The target was glycoprotein hormone alpha-2, a vertebrate cystine-knot protein. Its modelled binding site lay mostly along beta strands, with a few loop residues, and mixed hydrophobic, charged and cysteine side chains.

Target sequence: MPMAPRVLLLCLLGLAVTEGHSPETAIPGCHLHPFNVTVRSDRLGTCQGSHVAQACVGHCESSAFPSRYSVLVASGYRHNITSSSQCCTISSLRKVRVWLQCVGNQRGELEIFTARACQCDMCRFSRY

Starting minibinder, 80 residues: HEGKIYKVYLVKYTFEDDPEFEFWQIIYNKDGKYRVIPNKERSQEFGKRPLENGGKLIADVDELELTEKELEELVKKYIQ

Computed backbone of the complex, before any changes:
Amino acid sequence: MPMAPRVLLLCLLGLAVTEGHSPETAIPGCHLHPFNVTVRSDRLGTCQGSHVAQACVGHCESSAFPSRYSVLVASGYRHNITSSSQCCTISSLRKVRVWLQCVGNQRGELEIFTARACQCDMCRFSRY
Amino acid sequence: HEGKIYKVYLVKYTFEDDPEFEFWQIIYNKDGKYRVIPNKERSQEFGKRPLENGGKLIADVDELELTEKELEELVKKYIQ
């Protein structure tokens, strides 16, 4: 209650007419960001646990350009503009072993994957 | 690679405050390298949400042993 409204109010006071001063949304790029994840698994019974993992978050540039002739022919002239969009994706994974608390006061172990590195890469848009 | 068995991790991510948003990953090892098969559009949306919602994420993990054919079917079911 008091945290979120107070923080938002302070940010708004800095905004006069320039909305681009929101610092967190103005940071460009594709980067690692820690977050809390609740991992659940039923393999050893009902198990779960909370862990900090890394995700890739951020913005990537997109572009559009005229389609090459081979793309035009293959698409039946439906793609006269070839779009090149990039998405913030994981470029490298790290395997980590985590412990889960299971029903019956038992512990389970599970391997999960977290991001180690990020990159901008082509999104899965229509391509041959 | 007929008959080869892959150890496969099927992961479903949801957010506590938006359980209708589902993001699936399939992770497996091939030739000594771990590979990730995500839907890249959902991956970009997924990457934004920790910043927007404070990172309250639930990951449901299932470990499977699959043939190459079974892995292809899993990919079609959850990723495509």

All structures and binding effects here were computed, and confirming them would take experiments.

The first mutant changed binder aspartate 60 to asparagine and ranked lower than the start. It removed a negative charge from strand 4, but neither design could be placed reliably on the target, so no contact could be blamed.

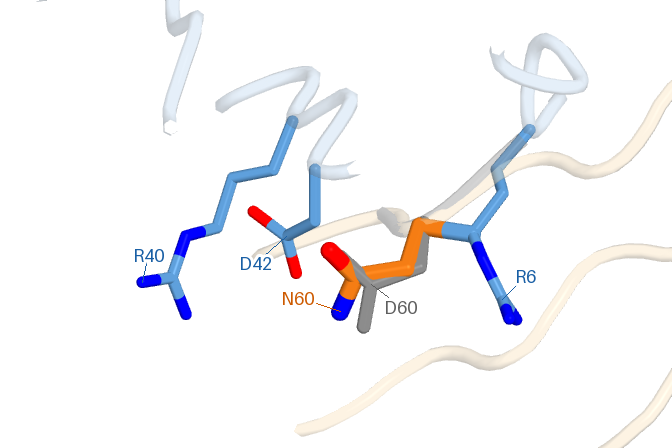
Aspartate 60 to asparagine near target Arg6, Arg40 and Asp42, with the old binder overlaid on the new pose (old side chain gray, new orange, target residues blue). Each close-up shows one of several predicted models, with close polar atoms joined by dashes; the text counts only contacts that most of the models share.

Changing glutamate 63 to valine was predicted to be neutral. This strand 4 position went from acidic to hydrophobic, and the binding mode remained uncertain.

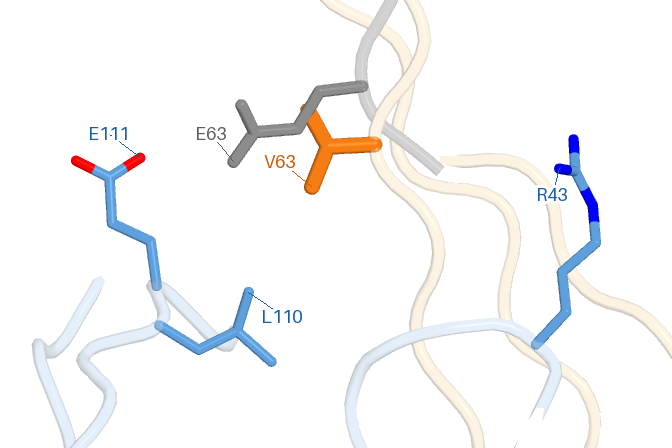
Glutamate 63 to valine, with target Arg43, Leu110 and Glu111.

With glutamate 63 to phenylalanine, predicted binding was weaker than for the start. Valine had removed the same charge without penalty, so the ring's bulk may have mattered, though there was no dependable complex to check.

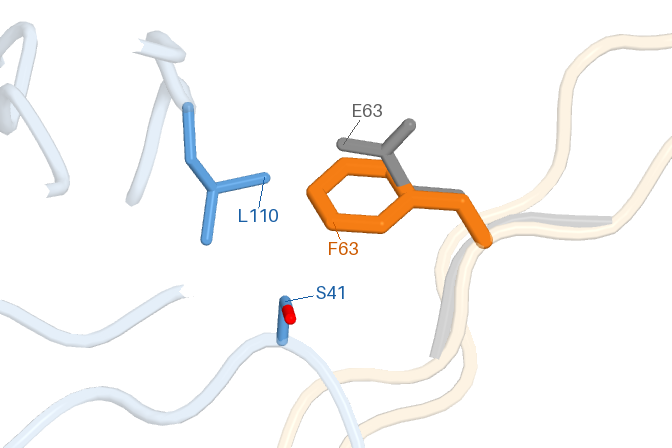
Glutamate 63 to phenylalanine near target Ser41 and Leu110, with the old binder overlaid on the new pose.

Pairing tyrosine 9 to proline with leucine 57 to lysine was predicted to be deleterious, leaving the start as the current lead. Again the placement was unreliable. Proline lacks a backbone NH and may have disturbed strand 1, but its effect could not be separated from the new charge on strand 4.

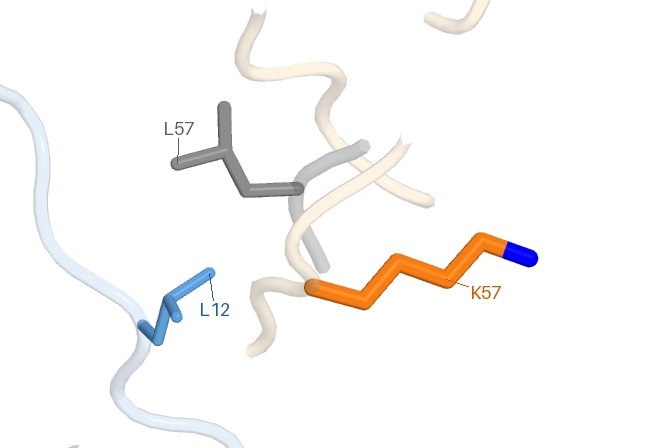
Leucine 57 to lysine near target Leu12, with the old binder overlaid on the new pose.

Mutating tyrosine 9 to glutamine was predicted to boost binding. The binder now took a well-defined position, with Gln9 on strand 1 hydrogen-bonding to the backbone of target Glu111. A slim, flexible amide plausibly fitted against that target strand better than an aromatic ring. This mutant became the current lead.

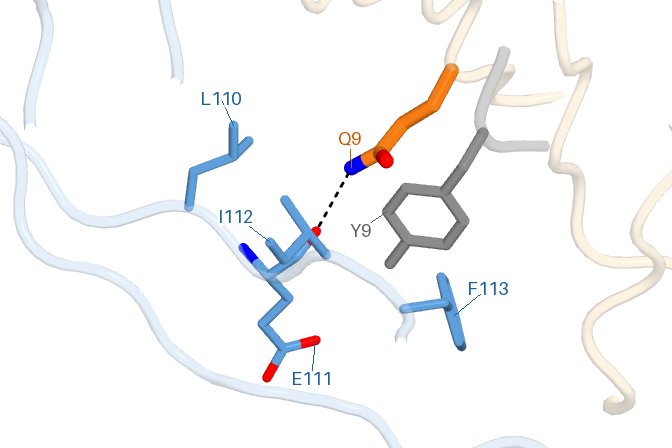
Tyrosine 9 to glutamine, with target Leu110, Glu111, Ile112 and Phe113.

A mutant combining aspartate 60 to tyrosine and valine 61 to serine ranked far lower. In the current lead, Asp60 formed a salt bridge with target Arg40, while Val61 paired backbones with that arginine and rested against target Leu110. The mutant had no reliable placement, probably because strand 4 lost its complementary charge, its hydrophobic contact or both.

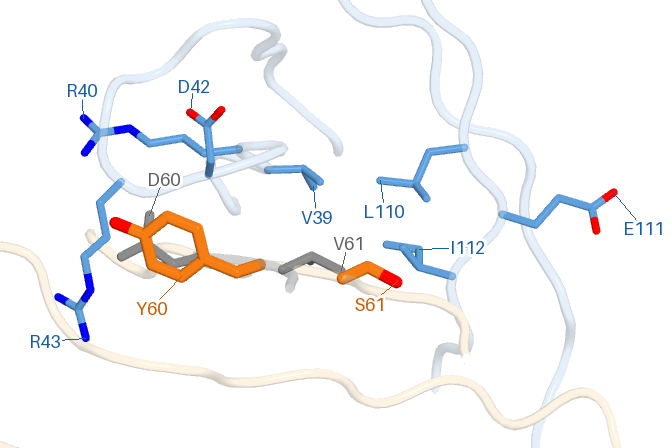
Aspartate 60 to tyrosine and valine 61 to serine, with target Arg40, Arg43 and Leu110.

Glutamate 52 to aspartate plus leucine 57 to methionine left predicted binding about the same and was not kept. Neither acid at position 52 held a consistent contact. Met57, like leucine, lay against target Phe35 and Val37 and kept the backbone hydrogen bond to Thr38. The binder shifted, its Leu51 replacing Pro50 against target Phe35.

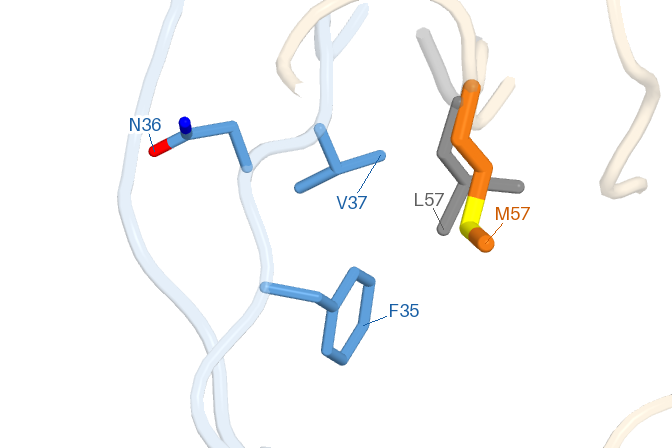
Leucine 57 to methionine, with target Phe35, Asn36 and Val37.

Aspartate 60 to glutamate together with valine 61 to arginine was predicted to diminish binding sharply. The defined arrangement against target Arg40 and Leu110 was lost even though position 60 stayed acidic. Arginine may have been unwelcome between a positive and a hydrophobic residue, or glutamate too long, but neither mutation was tested alone.

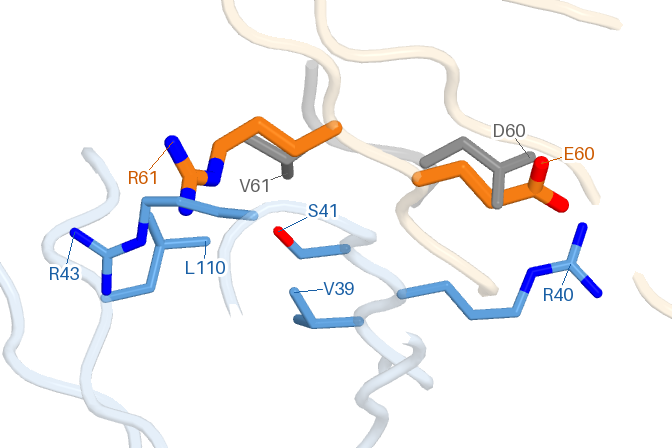
Aspartate 60 to glutamate and valine 61 to arginine, overlaid on the earlier pose, with target Arg40, Arg43 and Leu110.

Proline 50 to isoleucine made predicted binding much stronger and was carried forward. Both side chains met target Phe35 from helix 1, but binder Tyr13 now also reached Phe35 and Val37. Isoleucine offered more hydrophobic surface and lifted proline's backbone constraint, which may have let the binder settle more closely around this patch.

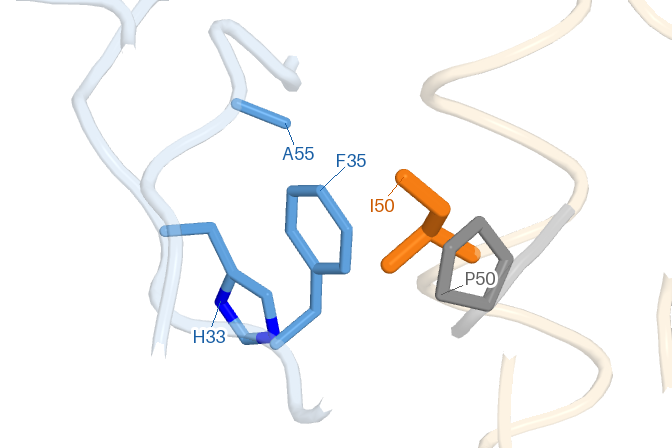
Proline 50 to isoleucine, with target His33, Phe35 and Ala55.

Glutamate 41 to lysine with glutamate 72 to alanine ranked level with the current lead and was set aside. Position 41 leaned on target Cys123 with either charge, suggesting that the contact did not depend on charge. On helix 2, Glu72 had no lasting partner and Ala72 only grazed target Tyr128.

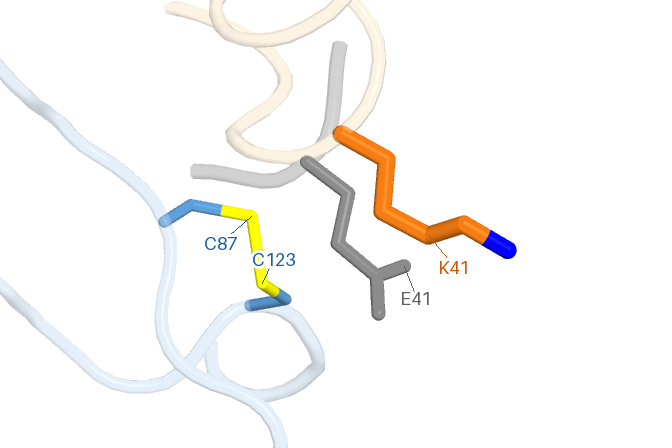
Glutamate 41 to lysine, with target Cys87 and Cys123.

Proline 38 to tyrosine with leucine 57 to threonine ranked higher, and both entered the current lead. Pro38, in a loop, had made no consistent contact, whereas Tyr38 lay against target Ile90 and hydrogen-bonded to its backbone. Thr57 retained the contacts with target Phe35, Val37 and Thr38 but lost a backbone hydrogen bond to Asn36.

Elsewhere, binder Phe46 reached target Phe35, while binder Tyr13 and Tyr34 left target Val37 and Leu93, respectively. Tyrosine's ability to both pack and hydrogen-bond could explain the gain, but so could threonine's preference for strands.

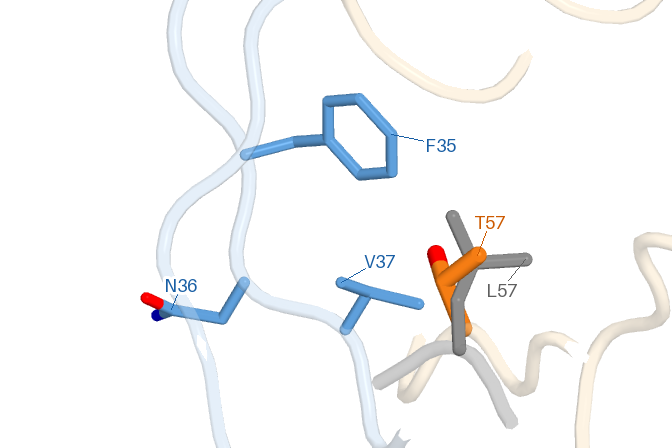
Leucine 57 to threonine, with target Phe35, Asn36 and Val37.

Serine 43 to glutamate was predicted to be neutral and was not retained. Ser43 had only brushed target Cys88, while the longer glutamate reached from helix 1 to hydrogen-bond with target Thr89 and the backbone of Ile90. The contacts did not explain why this brought no gain.

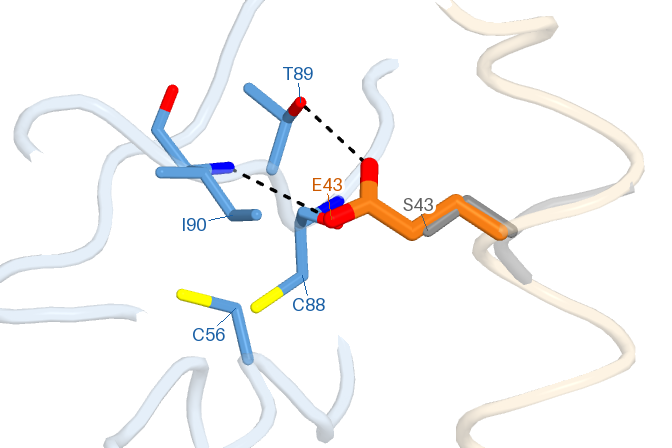
Serine 43 to glutamate, with target Cys88, Thr89 and Ile90.

After alanine 59 to glutamate, the ranking held steady, so alanine stayed. Both residues made backbone hydrogen bonds with target Thr38 and Arg40. Glutamate added packing against target Val39 and a hydrogen bond to His51, perhaps offset by the cost of stripping water from its charge.

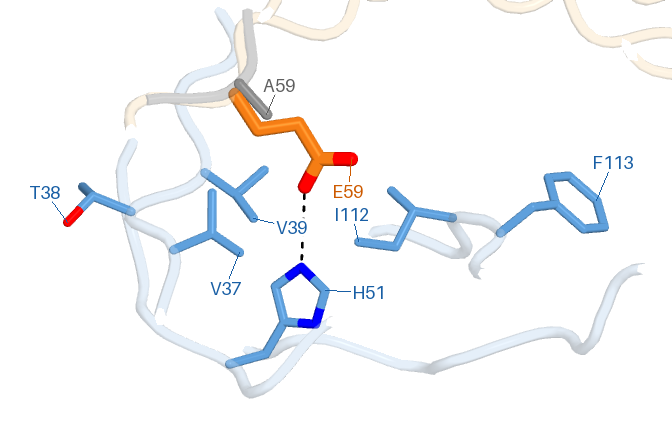
Alanine 59 to glutamate, with target Thr38, Val39 and His51.

Switching arginine 35 to aspartate made little difference to predicted binding, and the current lead stood. Either side chain on strand 3 merely skimmed target Leu93, consistent with a peripheral position. Neighbouring binder Tyr34 lost its hydrogen bond to target Lys95 at no evident cost.

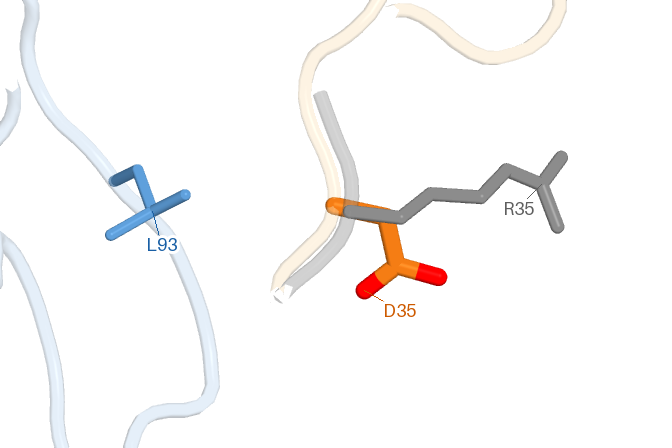
Arginine 35 to aspartate, with target Leu93.

Glutamine 44 to methionine ranked about the same and was dropped. Gln44 had touched target Cys87 and hydrogen-bonded to the backbone of Cys88. Methionine nestled against both cysteines, apparently an even trade of a polar contact for a nonpolar one.

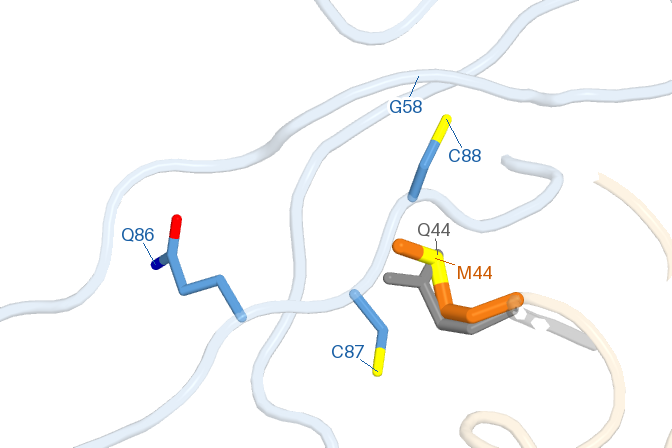
Glutamine 44 to methionine, with target Gln86, Cys87 and Cys88.

Combining glutamine 44 to valine with isoleucine 58 to glutamate was predicted to be neutral, and neither was adopted. Val44 stayed against target Cys87 but gave up the hydrogen bond to Cys88. Glu58 preserved isoleucine's packing against target Arg40 and added a salt bridge. The effects may have cancelled, or both may have been small.

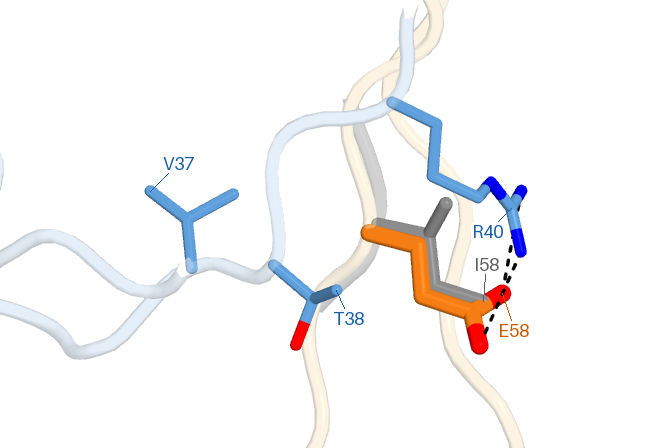
Isoleucine 58 to glutamate, with target Val37, Thr38 and Arg40.

The best design overall carried tyrosine 9 to glutamine, proline 38 to tyrosine, proline 50 to isoleucine and leucine 57 to threonine. It ranked far higher than the start, with a confidently modelled interface.

Final sequence: HEGKIYKVQLVKYTFEDDPEFEFWQIIYNKDGKYRVIYNKERSQEFGKRILENGGKTIADVDELELTEKELEELVKKYIQ

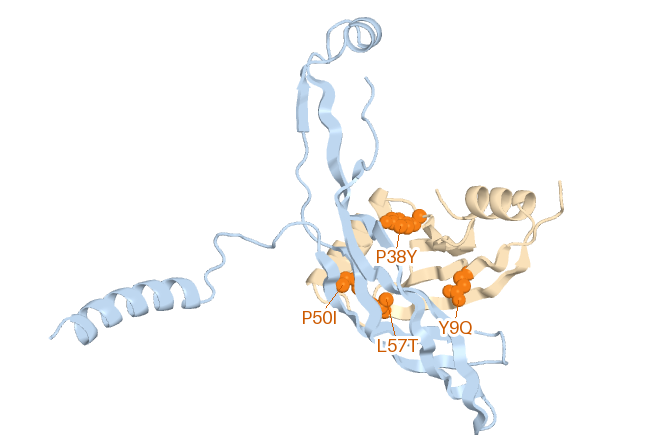
The final complex, with the target pale blue, the binder pale orange and side chains that differ from the start as orange spheres.

The predictions favored a binder whose strand 4 paired backbones with target Thr38 and Arg40 through positions 57, 59 and 61. Acidic Asp60 and Glu63 faced target Arg40 and Arg43, and hydrophobic Val61 covered target Leu110. They also favored a hydrophobic cluster around target Phe35, where Ile50 had the clearest support, joined by Tyr13, Phe46 and Thr57.

Beyond that, the preferred design had glutamine at position 9 against the backbone of target Glu111, and tyrosine at 38 against target Ile90, though the latter was tested only with Thr57. Binder Ile27, Tyr34 and Val36 supplied packing around target Phe113, Ile90 and Leu93, and binder Lys40 paired with target Asp121, but these were never varied.

The predictions argued against replacing Asp60 and Val61 together and, less firmly, against asparagine at 60, phenylalanine at 63, or proline at 9 combined with lysine at 57. Extra polar contacts from positions 43, 58 and 59 brought no net predicted gain in the mutants tried.